Scientist: The target is a PTS EIIA type-1 domain-containing protein from Erysipelotrichaceae, with this sequence: MFKLFKKEKSQNVYSPMNGKYVALENVKDEVFASKMMGDGFAIEPDELKIFAPLNGKVSMVAKTKHAIGITTNDGIELLIHFGLDTVALNGEGMNVLVNEGDEVVRGMQLMEGDANFLKQKQIDVTTMVILMSESKISKRLETDKNVSIDDVIMVCDKK

The starting design is an 84-residue minibinder: MEEIRAIFREFFKAIKDAHESELSRVVAKFKDRFLSALYEELEKKKGPKSPKEYKKAYKKLKKLAERVLQKLMDFFGIDRDDDN

Computed backbone of the complex, before any changes:
């Protein structure tokens, strides 16, 4: 805790899923690929389970269960958006395991998808992590490769 | 583009913290700010554009910003009172 008061703090952002890293500009949805909503990254998942990419508090769970917001104590805000056009599923095929206000630690499971249902609906399950705070990304993975939830994907500076 | 992202970041924070009775007012305020930012973004790009090309670029950028706004409103379950 003393580090919050003495130095600029950087925050590691781990992969929320096991899968393949995708640069945000390569996501097949212009809203995300343009980075107009924010900078970040994406994962093409091997497994439809989403884990907390950092320690924080759940700040938002979308009514249609397709997105979760996490805020850190030092004000970094992440939006995790499961799949493309998944708001249209109205919560089907997605099971959110946390509530708004919950404290989470890195690696804690946040939600899971029903692989059979989503495959039947032909859903693109590419999942985006968007930085929704003023923080700068000082370091990020730059090449497509397989990652696990234990890999740091990007580093956010507190300012 | 960074200016537009900053407005969406402020919108996200404002909506997250807003009392339910203030949501329409917050949305209206940030909608005006988005329009201003779109004009400024096109001004910064200072392309040698014909009036027709300028109008096309503005229309495309506006559509994208509206889609981003809609996704943010969907996250918080905010209905748009003026349906389109």
């Amino acid at each position: 805790m003393f580090k919050l008061f003495k130095k600029e703090k950087s925050q590691n952002v781990y992969s929320p899923m096991n899968g393949k890293y995708v640069a945000l500009e390569n996501v097949k949805d212009e809203v995300f690929a343009s980075k107009m909503m924010g900078d970040g990254f994406a994962i093409e998942p091997d497994e439809l389970k989403i884990f907390a990419p950092l320690n924080g508090k759940v700040s938002m769970v979308a009514k249609t269960k397709h997105a979760i917001g996490i805020t850190t104590n030092d004000g970094i805000e992440l939006l995790i958006h499961f799949g493309l056009d998944t708001v249209a599923l109205n919560g089907e095929g997605m099971n959110v395991l946390v509530n708004e206000g919950d404290e989470v630690v890195r690696g804690m499971q946040l939600m899971e998808g029903d692989a059979n249902f989503l495959k039947q609906k032909q859903i693109d399950v590419t999942t985006m992590v968007i930085l929704m705070s003023e923080s700068k990304i000082s370091k990020r993975l730059e090449t497509d490769k397989n990652v696990s939830i234990d890999d740091v994907i990007m580093v956010c500076d507190k300012k | 583009m960074e200016e537009i992202r900053a407005i969406f970041r402020e919108f996200f924070k404002a909506i997250k913290d807003a009392h339910e009775s203030e949501l329409s007012r917050v949305v209206a305020k940030f909608k005006d700010r988005f329009l201003s930012a779109l004009y400024e973004e096109l001004e910064k790009k200072k392309g040698p554009k014909s009036p027709k090309e300028y109008k096309k670029a503005y229309k495309k950028l506006k559509k994208l910003a509206e889609r981003v706004l809609q996704k943010l409103m969907d996250f918080f379950g905010i209905d748009r009172d003026d349906d389109n």

How does it sit?

Colleague: It binds through helices 1 and 3 in the model. Binder Phe8, Leu64, Val68 and Leu72 gather around the target's loop methionines, Met36 and Met37, while binder Phe75 lies against target Met60, Leu79 and their neighbors. Binder Lys16 forms a salt bridge with target Glu77, Arg67 with target Asp29 and Glu30, and Lys71 with target Asp29. All structures and outcomes here are computed predictions, untested by experiment.

Scientist: What happens with R9F in helix 1, plus A65N and R67E in helix 3?

Colleague: Predicted affinity falls. Binder Phe9 keeps arginine's contacts with target Met132 through Glu134 and adds Gly38, while position 65 still only grazes target Met36. Binder Glu67 loses the salt bridges and puts negative charge near target Asp29 and Glu30. Repulsion is plausible, though this step cannot isolate it.

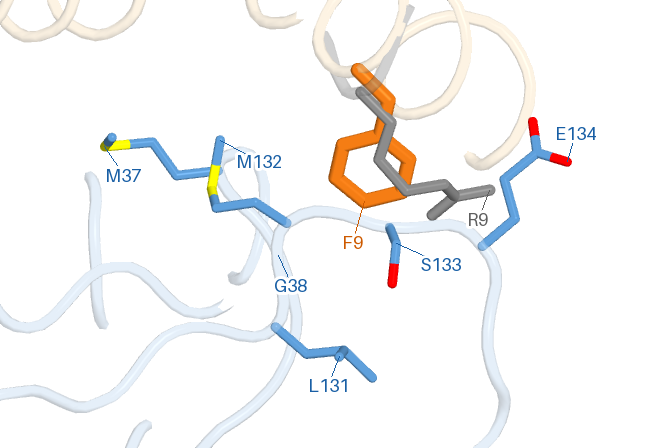
R9F near target Gly38, Met132, Ser133 and Glu134, with the old side chain gray, the new one orange and target residues blue. Dashes in these pictures mark polar contacts in a single prediction; the text counts only contacts that most of the models share.

Scientist: And A65V, F75T and F76L, all in helix 3?

Colleague: They are predicted to destabilize the complex. Of phenylalanine's broad contact patch, binder Thr75 retains only target Leu79. Binder Leu76 lets go of target Met60, Val65 stays clear of the target, and Lys16 loses its salt bridge. Reduced nonpolar contact may be responsible.

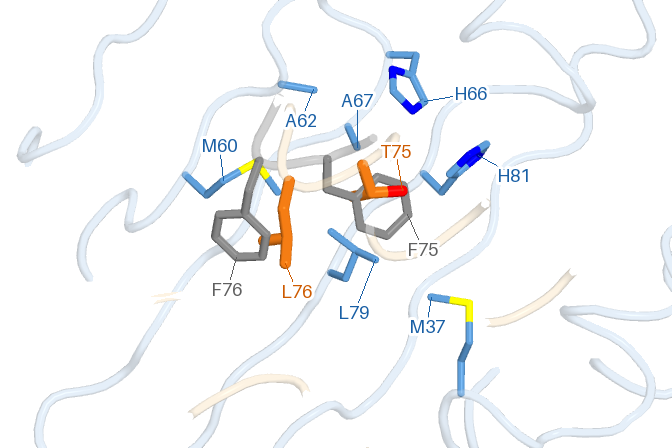
F75T and F76L near target Met37, Met60, His66 and Leu79.

Scientist: What about L64S alone, in the same helix?

Colleague: It ranks lower, and the model can no longer place the binder reliably. Leucine rests against target Glu30, Val31 and Met36; serine is presumably too short and polar to cover that surface.

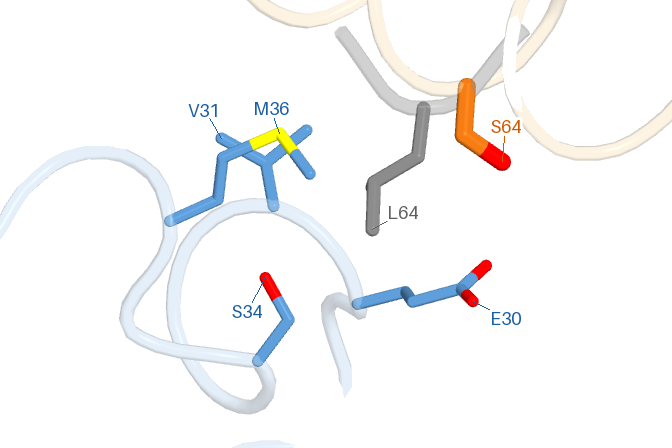
L64S, laid onto the earlier design's pose, near target Glu30, Val31 and Met36.

Scientist: How do F8I, R67H and V68F fare?

Colleague: Predicted affinity falls sharply, and the binding position becomes uncertain. The original side chains meet target Met36, the Asp29 and Glu30 pair, and Val31, respectively. A ring at binder position 68 might crowd valine's place beside the methionines, but any of the substitutions could contribute.

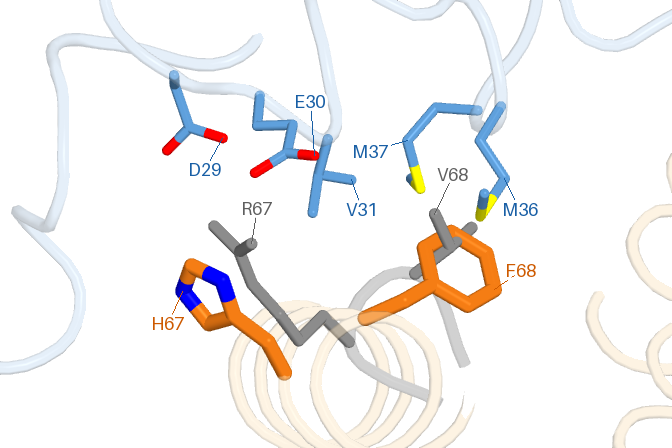
V68F and R67H near target Asp29, Glu30, Val31, Met36 and Met37.

Scientist: Suppose we combine F8D, F12V and F75M.

Colleague: That ranks lower, with no dependable binding arrangement. It removes the rings touching target Met36, Met132 and the Leu79 patch. Burying binder Asp8 beside a methionine could be costly, though the effects are inseparable.

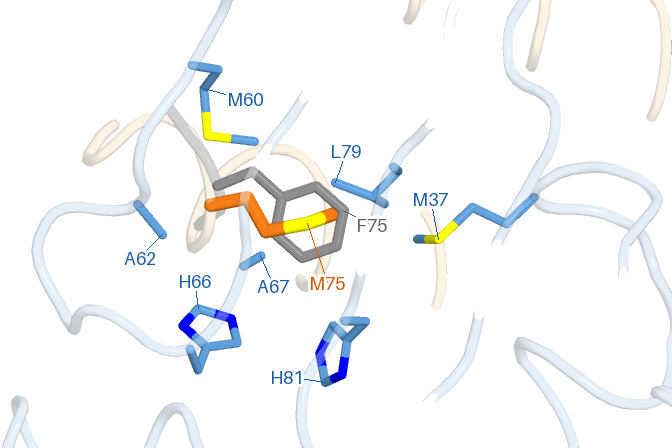
F75M near target Met37, Met60, His66 and Leu79.

Scientist: What do I4K, A65V and L72Y do?

Colleague: Together they are predicted to destabilize the complex. Binder Tyr72 keeps leucine's contact with target Met37 and reaches Met132, but Lys4 gives up isoleucine's contact with target Met36, and Val65 sits apart. Binder Arg5 and Val68 also lose methionine contacts, suggesting a looser fit around that loop.

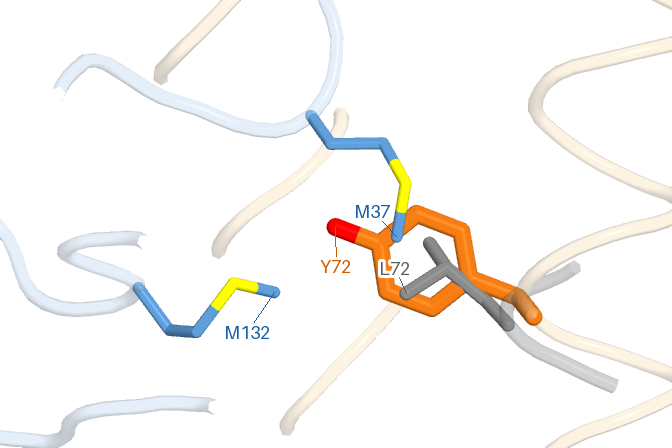
L72Y near target Met37 and Met132.

Scientist: And R9T, L64S and F76Y together?

Colleague: This variant ranks far lower and cannot be positioned with confidence. L64S is already unfavorable alone. The larger drop suggests an added cost from altering binder Arg9, beside target Met132, or Phe76, beside target Met60.

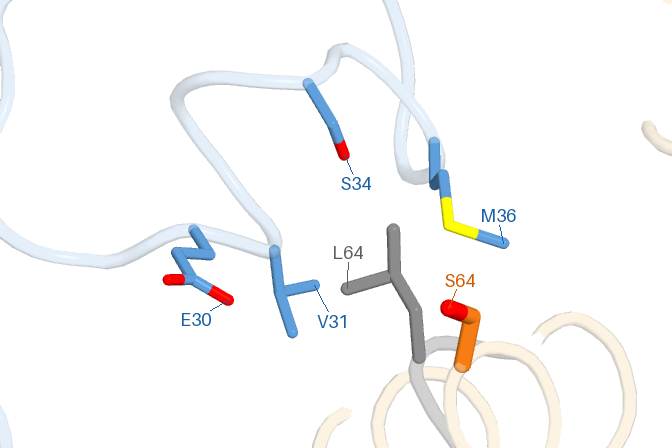
L64S near target Glu30, Val31, Ser34 and Met36.

Scientist: What does V68T do in helix 3?

Colleague: Predicted affinity rises, making this the baseline. Threonine has valine's branched shape, with a hydroxyl replacing one methyl. It keeps target Val31 and Met36 but loses Met37. Binder Arg5 gains a hydrogen bond to the target's Ser34 backbone, while Arg9 eases away from target Met132 through Glu134. A small repositioning may help, but the contacts don't clearly explain the gain.

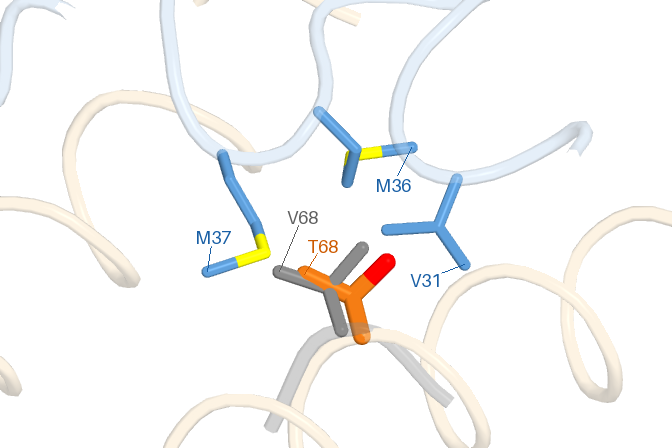
V68T near target Val31, Met36 and Met37.

Scientist: With Thr68 in place, how about H19P in a loop, E40R in helix 2 and K56R in helix 3?

Colleague: The ranking is essentially unchanged, so the baseline stays. These positions make no lasting contact with the target before or after.

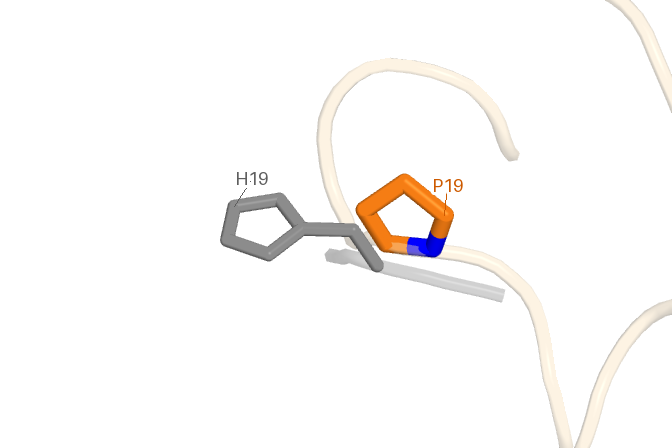
H19P, with no target residue close enough to draw.

Scientist: What comes of R9K, P48E and F75L?

Colleague: They are predicted to stabilize the complex, and all carry forward. Where arginine only brushed the target, binder Lys9 lies against target Met132 and hydrogen-bonds to the Ser133 backbone. Binder Leu75 keeps target Leu79 but sheds Met60, Ala67 and Ile68. Binder Glu48 is away from the interface, where replacing proline might steady helix 2. No substitution can take sole credit.

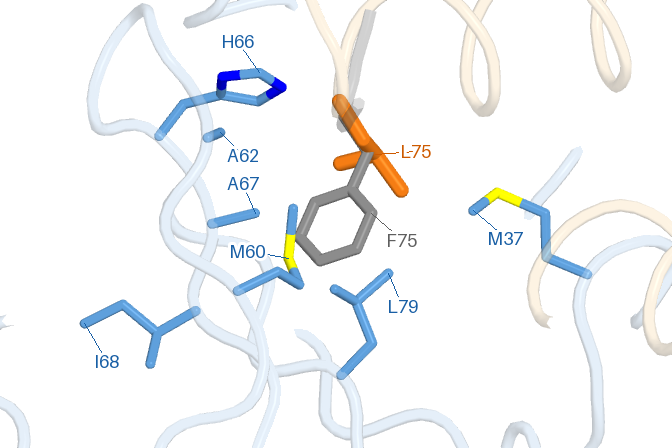
F75L near target Met60, Ala67, Ile68 and Leu79.

Scientist: And F8V and K13N in helix 1, with F30Y in helix 2?

Colleague: The combination ranks higher and becomes the baseline. Binder position 8 switches from target Met36 to Met37. Binder Asn13 hydrogen-bonds to the target's Met132 backbone, where lysine made no regular contact, and Phe12 gains target Leu79. Binder position 30 remains outside the interface. Meanwhile, binder Lys9 loses its hydrogen bond, and Lys71 and Leu72 release target Met37. Helix 1 may sit better, though the contributions are entangled.

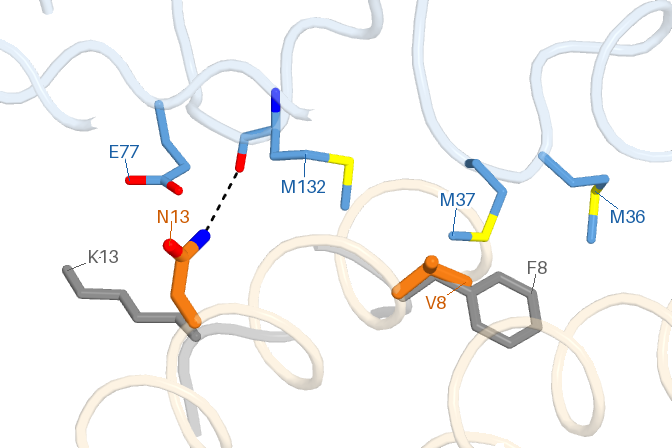
F8V and K13N near target Met36, Met37, Glu77 and Met132.

Scientist: What if that position then takes V8N?

Colleague: Predicted affinity falls. Binder Asn8 trades valine's contact with target Met37 for a hydrogen bond to the Met36 backbone. Although binder Lys71 and Leu72 regain target Met37, the bond probably fails to repay the cost of taking a polar amide out of water.

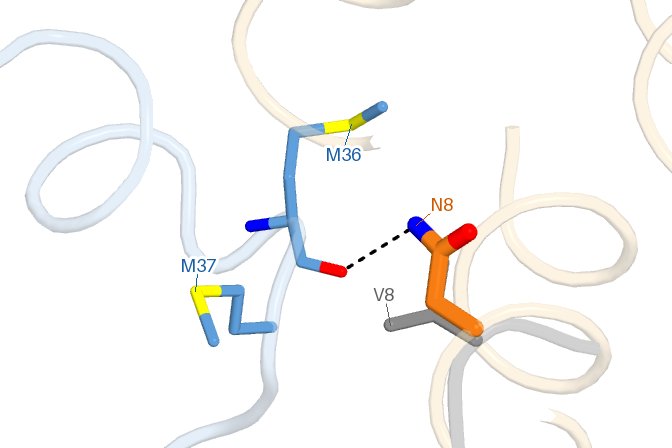
V8N near target Met36 and Met37.

Scientist: How about F12V alone, one helical turn along?

Colleague: It is predicted to destabilize the complex greatly. Phenylalanine spans target Glu77, Leu79 and Met132, whereas valine just skims Met132. Binder Val8 and Asn13 lose their contacts too, and Lys16 leaves target Ser59. Gains at binder Ile4, Lys9 and Lys71 don't compensate, suggesting the ring anchors helix 1.

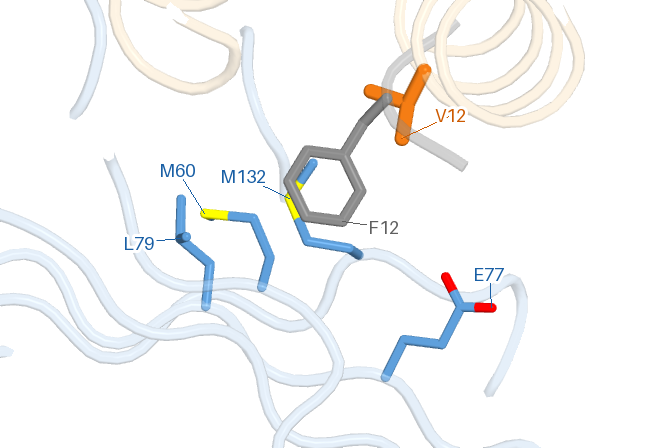
F12V near target Glu77, Leu79 and Met132.

Scientist: And V8N with K16V in helix 1 and L35M in helix 2?

Colleague: That ranks lower. Binder Asn8 makes the same trade as before, and Leu72 regains target Met37. Binder Val16 touches target Ser59 and Met60 but cannot keep the Glu77 salt bridge, while position 35 stays off the target. Since V8N is unfavorable alone, the value of that bridge remains unclear.

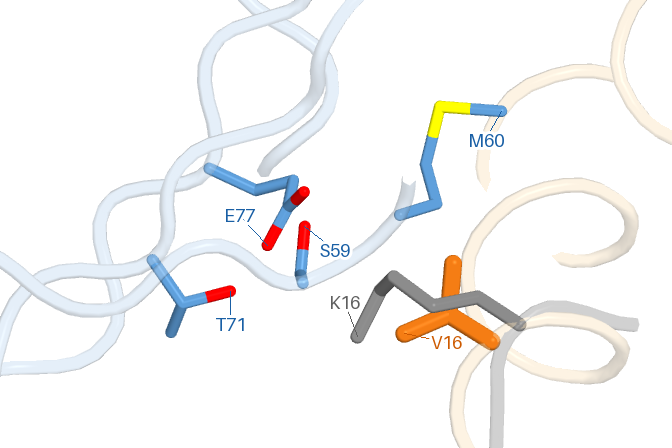
K16V near target Ser59, Met60 and Glu77.

Scientist: What about R25A in helix 2?

Colleague: Predicted affinity holds about level, and the substitution isn't kept. Neither side chain engages the target.

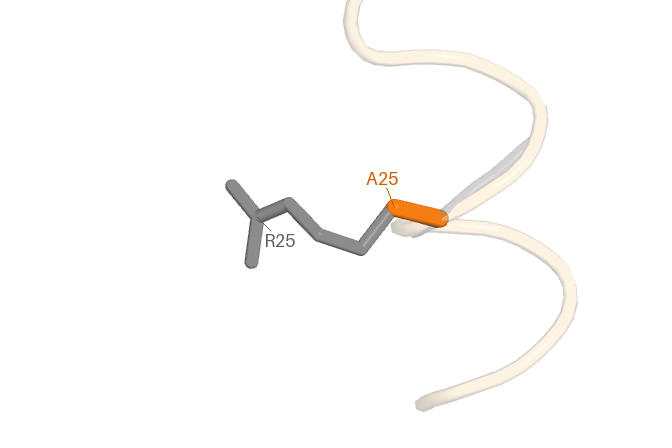
R25A, with no target residue near enough to show.

Scientist: And R67V in helix 3?

Colleague: It ranks about the same, leaving the baseline in place. Binder Val67 keeps target Val31 but forfeits the salt bridges to Asp29 and Glu30. Those may add little because water competes for the charges. Losing them is also different from introducing a repelling charge, as R67E might.

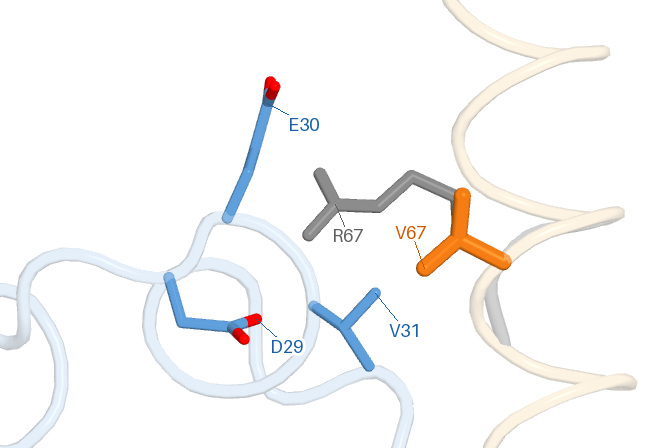
R67V near target Asp29, Glu30 and Val31.

Scientist: Which design is best overall?

Colleague: The one carrying F8V, R9K, K13N, F30Y, P48E, V68T and F75L. It ranks far higher than the start, with a confidently predicted interface. Its sequence is: MEEIRAIVKEFFNAIKDAHESELSRVVAKYKDRFLSALYEELEKKKGEKSPKEYKKAYKKLKKLAERTLQKLMDLFGIDRDDDN

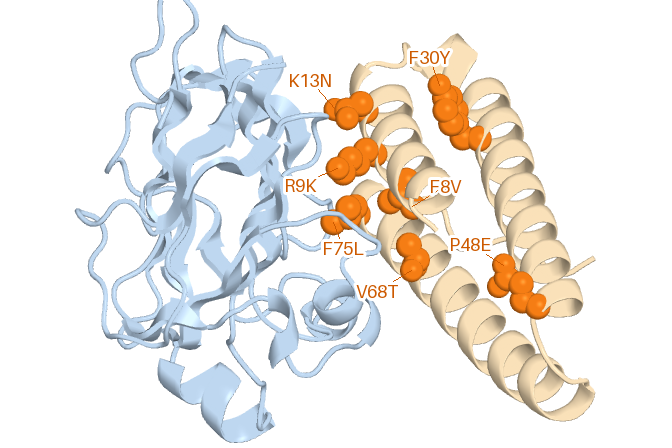
The whole final complex, with the target pale blue, the binder pale orange and side chains that differ from the start as orange spheres.

Scientist: So what does this target want from a binder?

Colleague: The predictions favor nonpolar cover for its methionines and their neighbors. The clearest cases are binder Phe12, a large ring across target Leu79 and Met132, and binder Leu64, against target Val31 and Met36. Binder position 8 does better with valine than asparagine beside target Met37, while position 68 prefers threonine to valine.

Binder Lys9, Asn13 and Leu75 belong to favored combinations, so their individual value is less certain. Binder Arg5 bonds to the target backbone, and Lys16 and Lys71 complement target Glu77 and Asp29, but none is shown to be essential, and Arg67's salt bridges appear dispensable.

Above all, the predictions argue against shrinking binder Phe12 or placing small polar side chains at positions 8 and 64. More tentatively, they discourage negative charge at 67 and a bulky ring at 68.